Replacements in a minibinder against a MarR family regulator

The target is a MarR family transcriptional regulator from Betaproteobacteria.

Target sequence: MQFIRTIRELLNVAHLFETISSTHVRSLGLTPGQFDVIATLGNQPPMTCKELANKTLMVKGNLTVILEGLLKKGFITRTINPTDGRSALIGLTELGVDLFNKVFPAVTQFFEPICTQFDEKEMEQLRQELILVKNKLNQFI

Starting binder sequence: DDDDADASDLAEAMVRIADEADDPEEGARQMLSIFLRILDKLFAGLDGDDDDDVSEQELFLPPWRFFQLLRRFRFLMRRLRRRHQ

Predicted structure:
């Protein structure tokens, strides 16, 4: 039963991580989808809409709506793909890079005060124990 | 077999089943199968605990996306059931 209790706590922790993250994303004035697109494009070469949809796990129609909104606000570009002239490459504008550099660190740094409540050695030990459990479970696949 | 299908194509297939399936039990089984295939793709990207080259986005986004995907699956499953009530 202790193994199952451990799995339940892992699910709780993961759910809290997502809840806290999404709440903070919305407080910055972004939908989860808008944040995902901006964060995915950050520090990356331009990519096709198909590549972006696959990375974000979005239905292409939903992604198109998000992209049109970001385009109107000047945060992304849509340029002709030099290797396939019928597709377009999506990338961040200078304004979009500024947005990424503002919102992504704001979300990740929101956890910094929470992280200071944890001893780094204890967190590393926990991570190593989780890797050990993962490796043991993989033997049953 | 279907390992070549893109995650976006799989997500679109779930929407089609939710909207178009005639048999709700078969539709639910098909949606669950597709959902698990998308999860396999997501978890394949997580198996890199020895890789210090992983960007902050690659560390942060996949766990966050898992719950977004789970919410979408629950929403589509409810839509399938409501169509057949």
């Amino acid at each position: 039963m202790q193994f199952i209790r451990t799995i339940r706590e892992l699910l709780n922790v993961a759910h809290l991580f997502e809840t806290i993250s999404s709440t903070h994303v919305r407080s910055l004035g972004l939908t989860p989808g808008q944040f995902d697109v901006i964060a995915t494009l950050g520090n990356q070469p331009p990519m096709t809409c198909k590549e972006l949809a696959n990375k974000t796990l979005m239905v292409k129609g939903n992604l198109t709506v998000i992209l049109e909104g970001l385009l109107k606000k000047g945060f992304i570009t849509r340029t002709i793909n030099p290797t396939d002239g019928r597709s377009a490459l999506i990338g961040l504008t200078e304004l979009g890079v500024d947005l990424f550099n503002k919102v992504f660190p704001a979300v990740t740094q929101f956890f910094e005060p929470i992280c200071t409540q944890f001893d780094e050695k204890e967190m590393e030990q926990l991570r190593q124990e989780l890797i050990l459990v993962k490796n043991k479970l993989n033997q049953f696949i | 077999d279907d390992d070549d299908a893109d995650a976006s194509d799989l997500a679109e297939a779930m929407v089609r089943i939710a909207d178009e399936a005639d048999d709700p039990e078969e539709g639910a089984r098909q949606m669950l199968s597709i959902f698990l295939r998308i999860l396999d793709k997501l978890f394949a990207g997580l198996d890199g605990d020895d890789d210090d080259d992983v960007s902050e986005q690659e560390l942060f986004l996949p766990p966050w996306r898992f719950f977004q995907l789970l919410r979408r699956f629950r929403f589509l499953m409810r839509r399938l059931r409501r169509r057949h009530q």

Every structure and outcome here is a computed prediction, and none has been tested at the bench.

Trial 1. We begin with Gln68→Arg in the binder's third helix, and the calculation favors it over the starting design. The glutamine hydrogen-bonds to the target's Glu18 and Ser22. Arginine trades those partners for new ones: it forms a salt bridge with target Asp36, hydrogen-bonds to the backbone of Thr56 and lies against Met58. A long side chain with a positive tip can serve a carboxylate and a backbone carbonyl together, which plausibly accounts for the gain, although contacts elsewhere change too. This design becomes the parent, meaning the best so far and the one on which the next replacement is made.

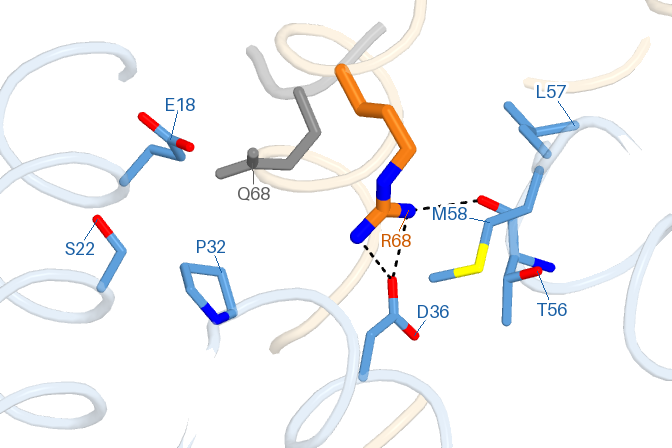
Gln68→Arg, with the old side chain in gray, the new one in orange, and target residues including Glu18, Ser22, Asp36, Thr56 and Met58 in blue. Each close-up shows one of several predicted models, with close polar atoms joined by dashes; some don't hold up in repeat predictions, and the text doesn't count them.

Trial 2. At the same position, Arg68→Met scores below the parent. Methionine is long and flexible, but it has no charge and cannot donate a hydrogen bond. It settles against the target's Pro32, and the links to Asp36, Thr56 and Met58 disappear. A hydrophobic contact seems a poor exchange for that polar network, so Arg68 stays.

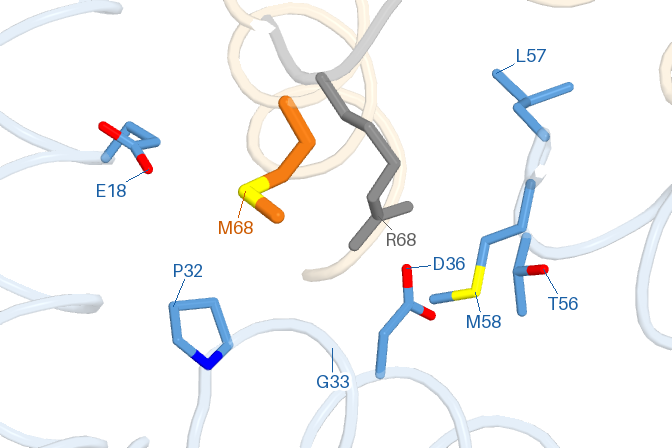
Arg68→Met, shown with target Pro32, Asp36, Thr56 and Met58.

Trial 3. Near the start of the binder's first helix, Ser8→Met makes essentially no predicted difference. Serine sits against the target's Ala53 and Asn54, hydrogen-bonding to Asn54 through both its backbone and its side chain. Methionine keeps the backbone bond and the contact with Ala53, loses the side-chain bond, and reaches target Lys50. The new packing may roughly offset what is lost. The parent keeps its serine.

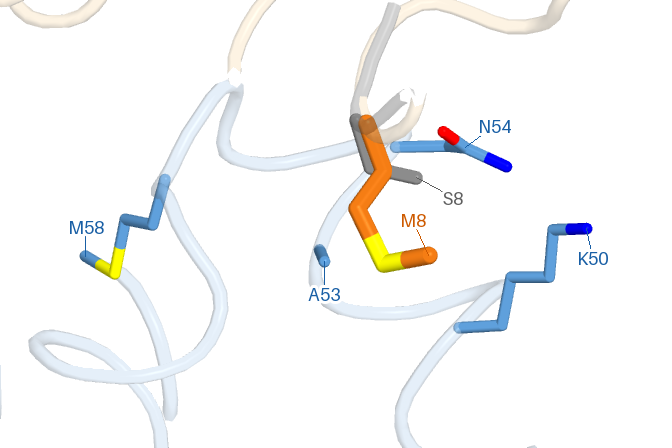
Ser8→Met beside the target's Lys50, Ala53 and Asn54.

Trial 4. Arg72→Lys, farther along the third helix, scores level with the parent. The arginine rests on the target's Val59, whereas lysine only grazes Val59 and Asn62. Neither makes a salt bridge with the target, so exchanging one positive side chain for another probably puts little at stake. The replacement is not carried forward.

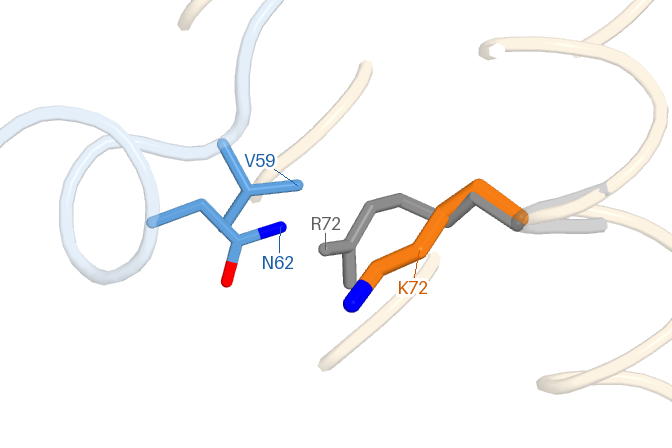
Arg72→Lys near target Val59 and Asn62.

Trial 5. With Leu61→Phe, again in the third helix, the calculation shows no real preference. Leucine lies against the target's Asp36 and Ala39, and phenylalanine keeps both contacts while also reaching Phe35. There appears to be room for an aromatic ring, but touching more of the target does not automatically make a better design. Leu61 remains.

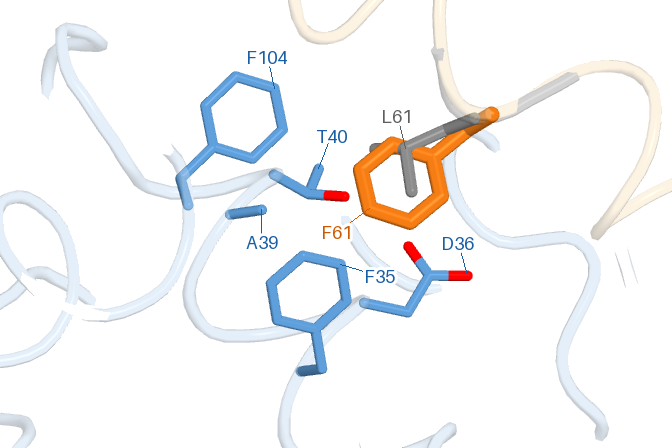
Leu61→Phe with the target's Phe35, Asp36 and Ala39.

Trial 6. The paired replacement Ala7→Pro/Arg72→Met is predicted to improve binding. At the start of the first helix, alanine makes a backbone hydrogen bond to the target's Asn54. Proline has no amide hydrogen to donate, and instead sets its ring against Asn54 and Leu57. It also restricts the backbone, which often suits the first turn of a helix. At position 72, methionine only brushes target Leu57 and Val59, where arginine rested on Val59. Nearby, binder Asp6 loses a hydrogen bond to Asn54 and gains packing against target Lys50. Because the two replacements arrive together, we cannot assign the gain to either. Both go into the new parent.

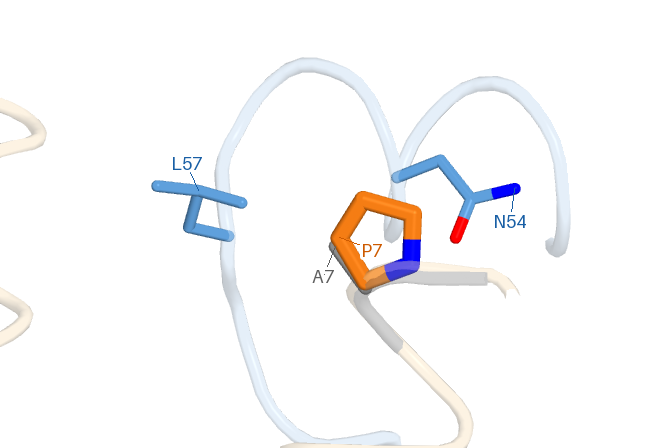
Ala7→Pro next to target Asn54 and Leu57.

Trial 7. Arg65→Phe, in the third helix, is disfavored by the calculation. This arginine forms a salt bridge with the target's Asp36, hydrogen-bonds to Thr40 and to the backbone of Lys55, and lies along Lys55, Thr56 and Leu57. Phenylalanine occupies the same area, touching Asp36 and that same stretch, but makes none of the polar bonds. Binder Trp64 picks up a hydrogen bond to Asp36, apparently without making up the difference. The site seems to need charge and hydrogen-bond donors as well as bulk, and we keep the arginine.

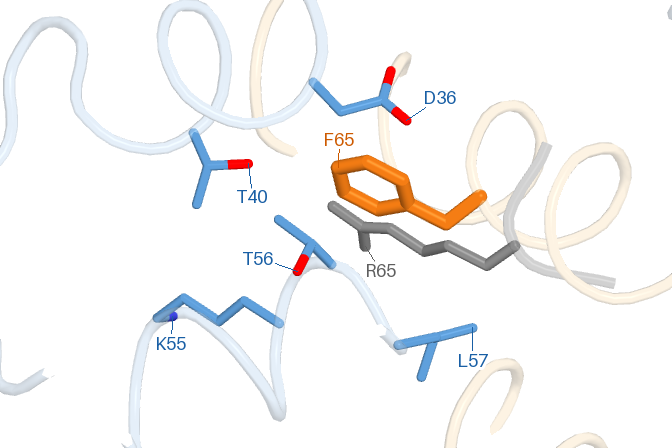
Arg65→Phe among the target's Asp36, Thr40, Lys55, Thr56 and Leu57.

Trial 8. Adding a hydroxyl to a ring in the third helix, Phe67→Tyr, gives a predicted loss. Both rings lie against the target's Ala14, His15 and Glu18, and tyrosine even adds a hydrogen bond to the backbone of His15. The contacts therefore do not explain the result. One possibility is that taking the hydroxyl out of water costs more than its new bond returns. Phe67 is retained.

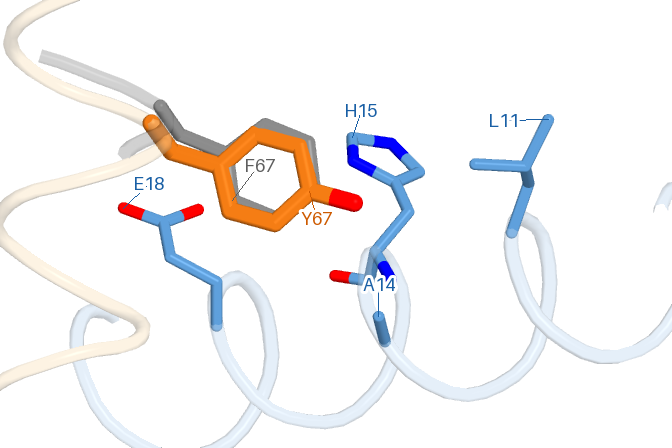
Phe67→Tyr against target Ala14, His15 and Glu18.

Trial 9. Arg68→His is predicted to impair binding. Histidine is shorter than arginine and usually uncharged, and here it makes no lasting contact with the target. The salt bridge to Asp36, the bond to the Thr56 backbone and the packing on Met58 all go. Binder Phe60 also loses touch with target Ser21 and Phe104, so the effect may spread along the helix. The parent is unchanged.

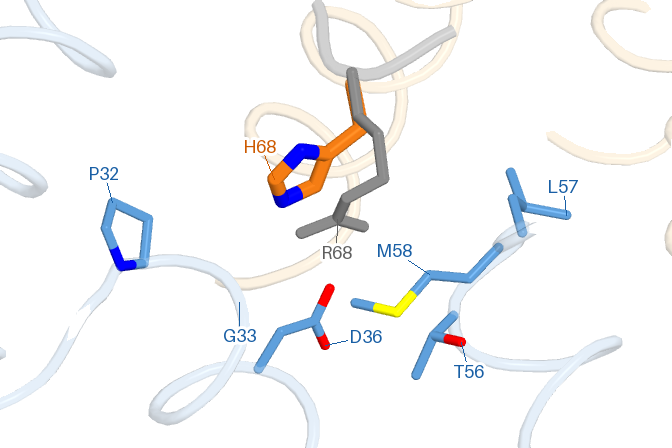
Arg68→His, drawn with the target's Asp36, Thr56 and Met58.

Trial 10. Back in the first helix, Ala11→Val scores above the parent. Alanine hardly reaches the target's Val59, while valine, with two more methyl groups, packs against it. Binder Val15 now meets Val59 too, and binder Glu12 comes to rest on target Lys60, although binder Pro7 and Leu42 lose contact with Leu57. The likely reading is that a modestly larger hydrophobic side chain fills a gap and seats the helix better on this target loop. Val11 is carried forward in the new parent.

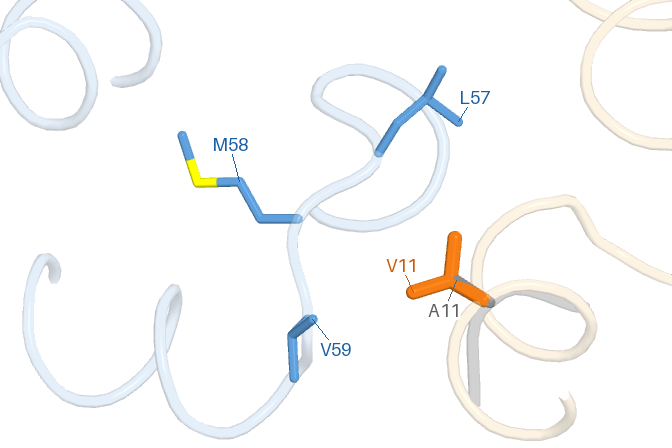
Ala11→Val beside the target's Leu57, Met58 and Val59.

Trial 11. The calculation disfavors Arg65→Phe/Arg71→Tyr, which puts two aromatic rings into the third helix. Phe65 touches the target's Asp36 and Thr56, but lacks the arginine's salt bridge and its hydrogen bonds to Thr40 and the Lys55 backbone. Tyr71 lies against target Glu18, where Arg71 made a salt bridge. Each removes a charge pair, which could explain the loss. Since Arg65→Phe alone was already unfavorable in an earlier parent, however, we cannot say what Tyr71 contributes. Neither is kept.

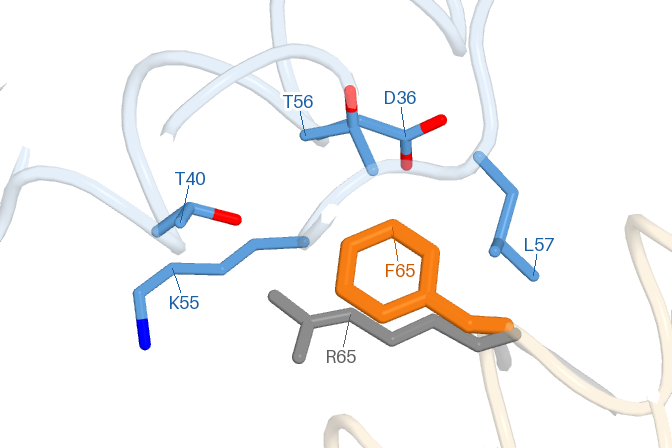
Arg65→Phe with target Asp36, Thr40, Lys55 and Thr56, the old binder overlaid on the new pose.

Trial 12. Arg65→Phe by itself, now in the parent carrying Val11, also scores below that parent. The ring lies against the target's Asp36, Lys55 and Thr56, and the arginine's polar bonds are again missing. This time the binder shifts on the target. Its Glu56 and Gln57 find hydrogen bonds to target Thr108 and Asn43, respectively, while its Val11 and Val15 leave Val59. Arg65 may thus help set the position of the whole binder, and it stays.

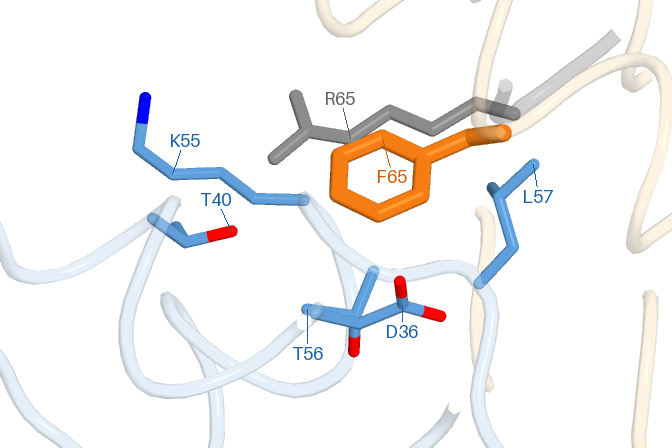
Arg65→Phe near the target's Asp36, Thr40, Lys55 and Thr56, with the old binder superimposed on the new pose.

Trial 13. In the binder's second helix, Pro24→Val brings neither a predicted gain nor a predicted loss. Neither side chain makes a persistent contact with the target, which fits a position that has little to do with recognition. The parent keeps its proline.

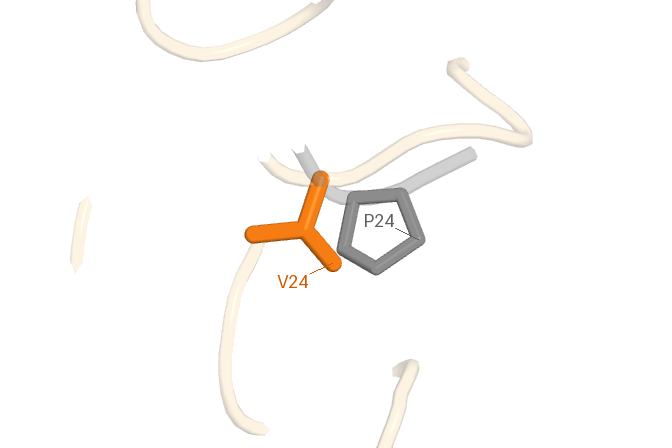
Pro24→Val, with no target residue close enough to be drawn.

Trial 14. Arg68→Asn comes out as a predicted loss. Asparagine can donate hydrogen bonds, but it is short and neutral, and it only skims the target's Pro32 and Asp36. The arginine's links to Asp36, Thr56 and Met58 are lost, as are binder Phe60's contacts with target Phe17 and Ser21. Taken with glutamine, methionine and histidine, this suggests that position 68 needs reach and positive charge together. Arg68 is retained.

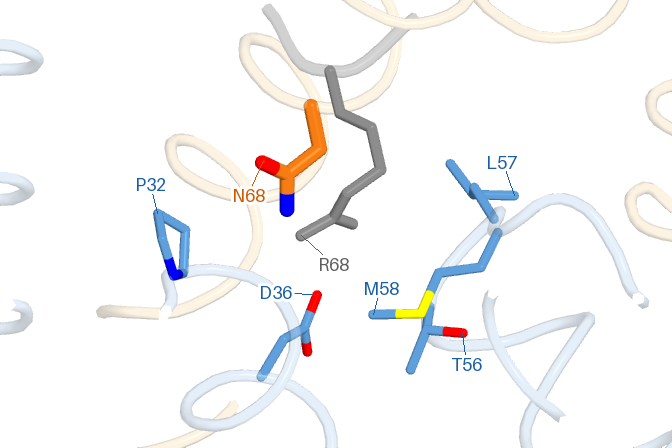
Arg68→Asn with target Pro32, Asp36, Thr56 and Met58.

Trial 15. Arg65→His scores far below the parent. Histidine preserves the hydrogen bond to the backbone of target Lys55 and touches Thr56 and Leu57, but it bonds to neither Asp36 nor Thr40. In the first helix, binder Val11 and Val15 come away from target Val59, and Glu12 no longer rests on Lys60. Histidine and phenylalanine both forfeit the bonds to Asp36 and Thr40, a likely common cause of their losses, though the contacts do not clearly explain why this loss is so large. The replacement is dropped.

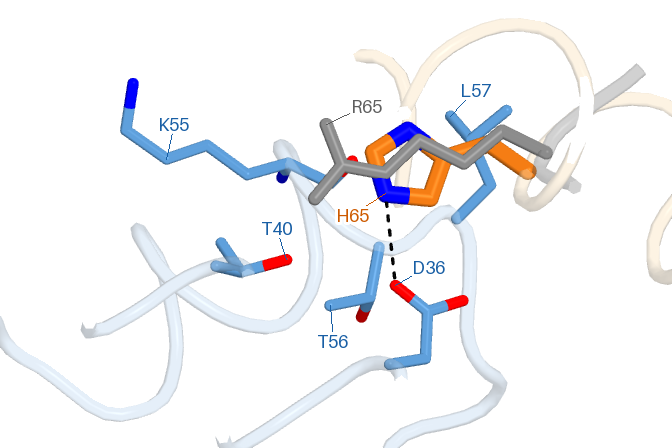
Arg65→His among the target's Asp36, Thr40, Lys55, Thr56 and Leu57, with the old binder laid over the new pose.

Trial 16. Glu12→Trp, in the first helix, is predicted to weaken binding. The glutamate lies against the target's Lys60 and hydrogen-bonds to its backbone. Tryptophan, for all its size, makes only glancing contact with that lysine. A carboxylate can accept a hydrogen bond from a backbone amide, and an indole is no substitute in that role, which may account for the loss. Glu12 stays.

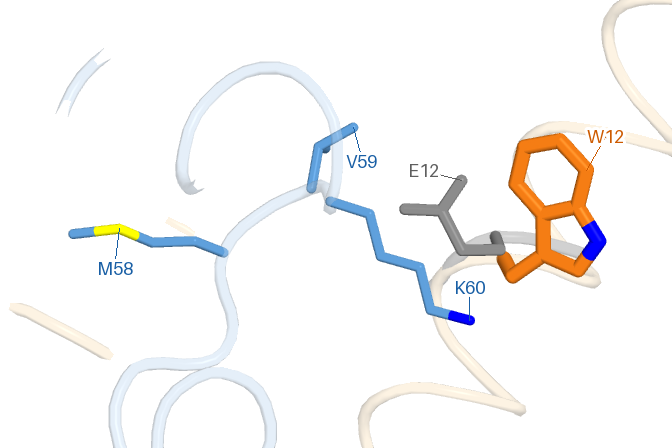
Glu12→Trp beside target Val59 and Lys60.

Trial 17. Ser8→Gln is disfavored by the calculation. Glutamine keeps the packing on the target's Ala53 and Asn54 and the backbone hydrogen bond to Asn54, but loses serine's side-chain bond. Methionine lost that bond too, at no evident cost in an earlier parent, so the missing bond is not a complete explanation. Methionine's extra contact with target Lys50, or the different parent, may make the difference. Ser8 is kept.

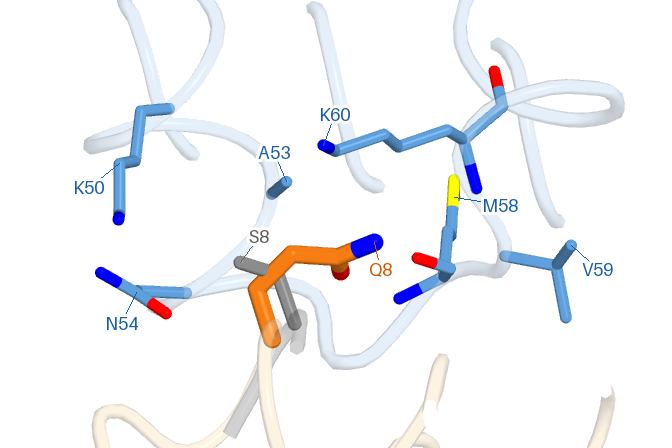
Ser8→Gln with the target's Lys50, Ala53 and Asn54.

The best design overall is the one from trial 10, carrying Ala7→Pro/Ala11→Val/Gln68→Arg/Arg72→Met. It scores far above the starting design, and its interface is predicted with confidence.

Final binder sequence: DDDDADPSDLVEAMVRIADEADDPEEGARQMLSIFLRILDKLFAGLDGDDDDDVSEQELFLPPWRFFRLLRMFRFLMRRLRRRHQ

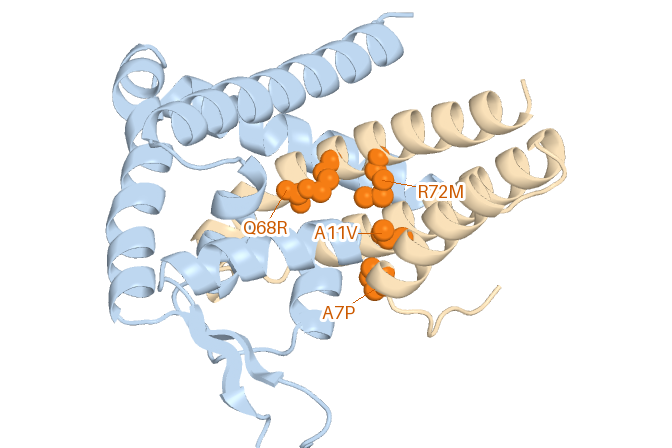
The whole final complex, with the target in pale blue, the binder in pale orange and the side chains that differ from the start as orange spheres.

So what does this target want from a binder? Above all, the predictions favor long, positively charged side chains at binder positions 65 and 68. Both arginines pair with target Asp36 while bonding to the backbone at Lys55 or Thr56, and every alternative tried at either position scores lower.

Around them, the third helix presents a largely hydrophobic face. Binder Phe60 lies among target Phe17, Phe104 and Val107, and binder Trp64 among Val25, Pro32 and Phe35, while binder Gln57 bonds to the backbone of Ala39 and Gly42. These three were never replaced, so their importance is inferred from contacts alone, and the salt bridge from binder Arg71 to target Glu18 was never tested in isolation. Phenylalanine is preferred to tyrosine at position 67, while leucine and phenylalanine fare alike at 61.

Along the first helix, the predictions favor valine at position 11 against target Val59, glutamate at 12 against Lys60, and serine over glutamine at 8 beside Asn54. Pro7 and Met72 are favored as a pair. The changes to avoid, by these calculations, are short or neutral side chains in place of the two central arginines, and bulky rings that displace a well-placed polar bond.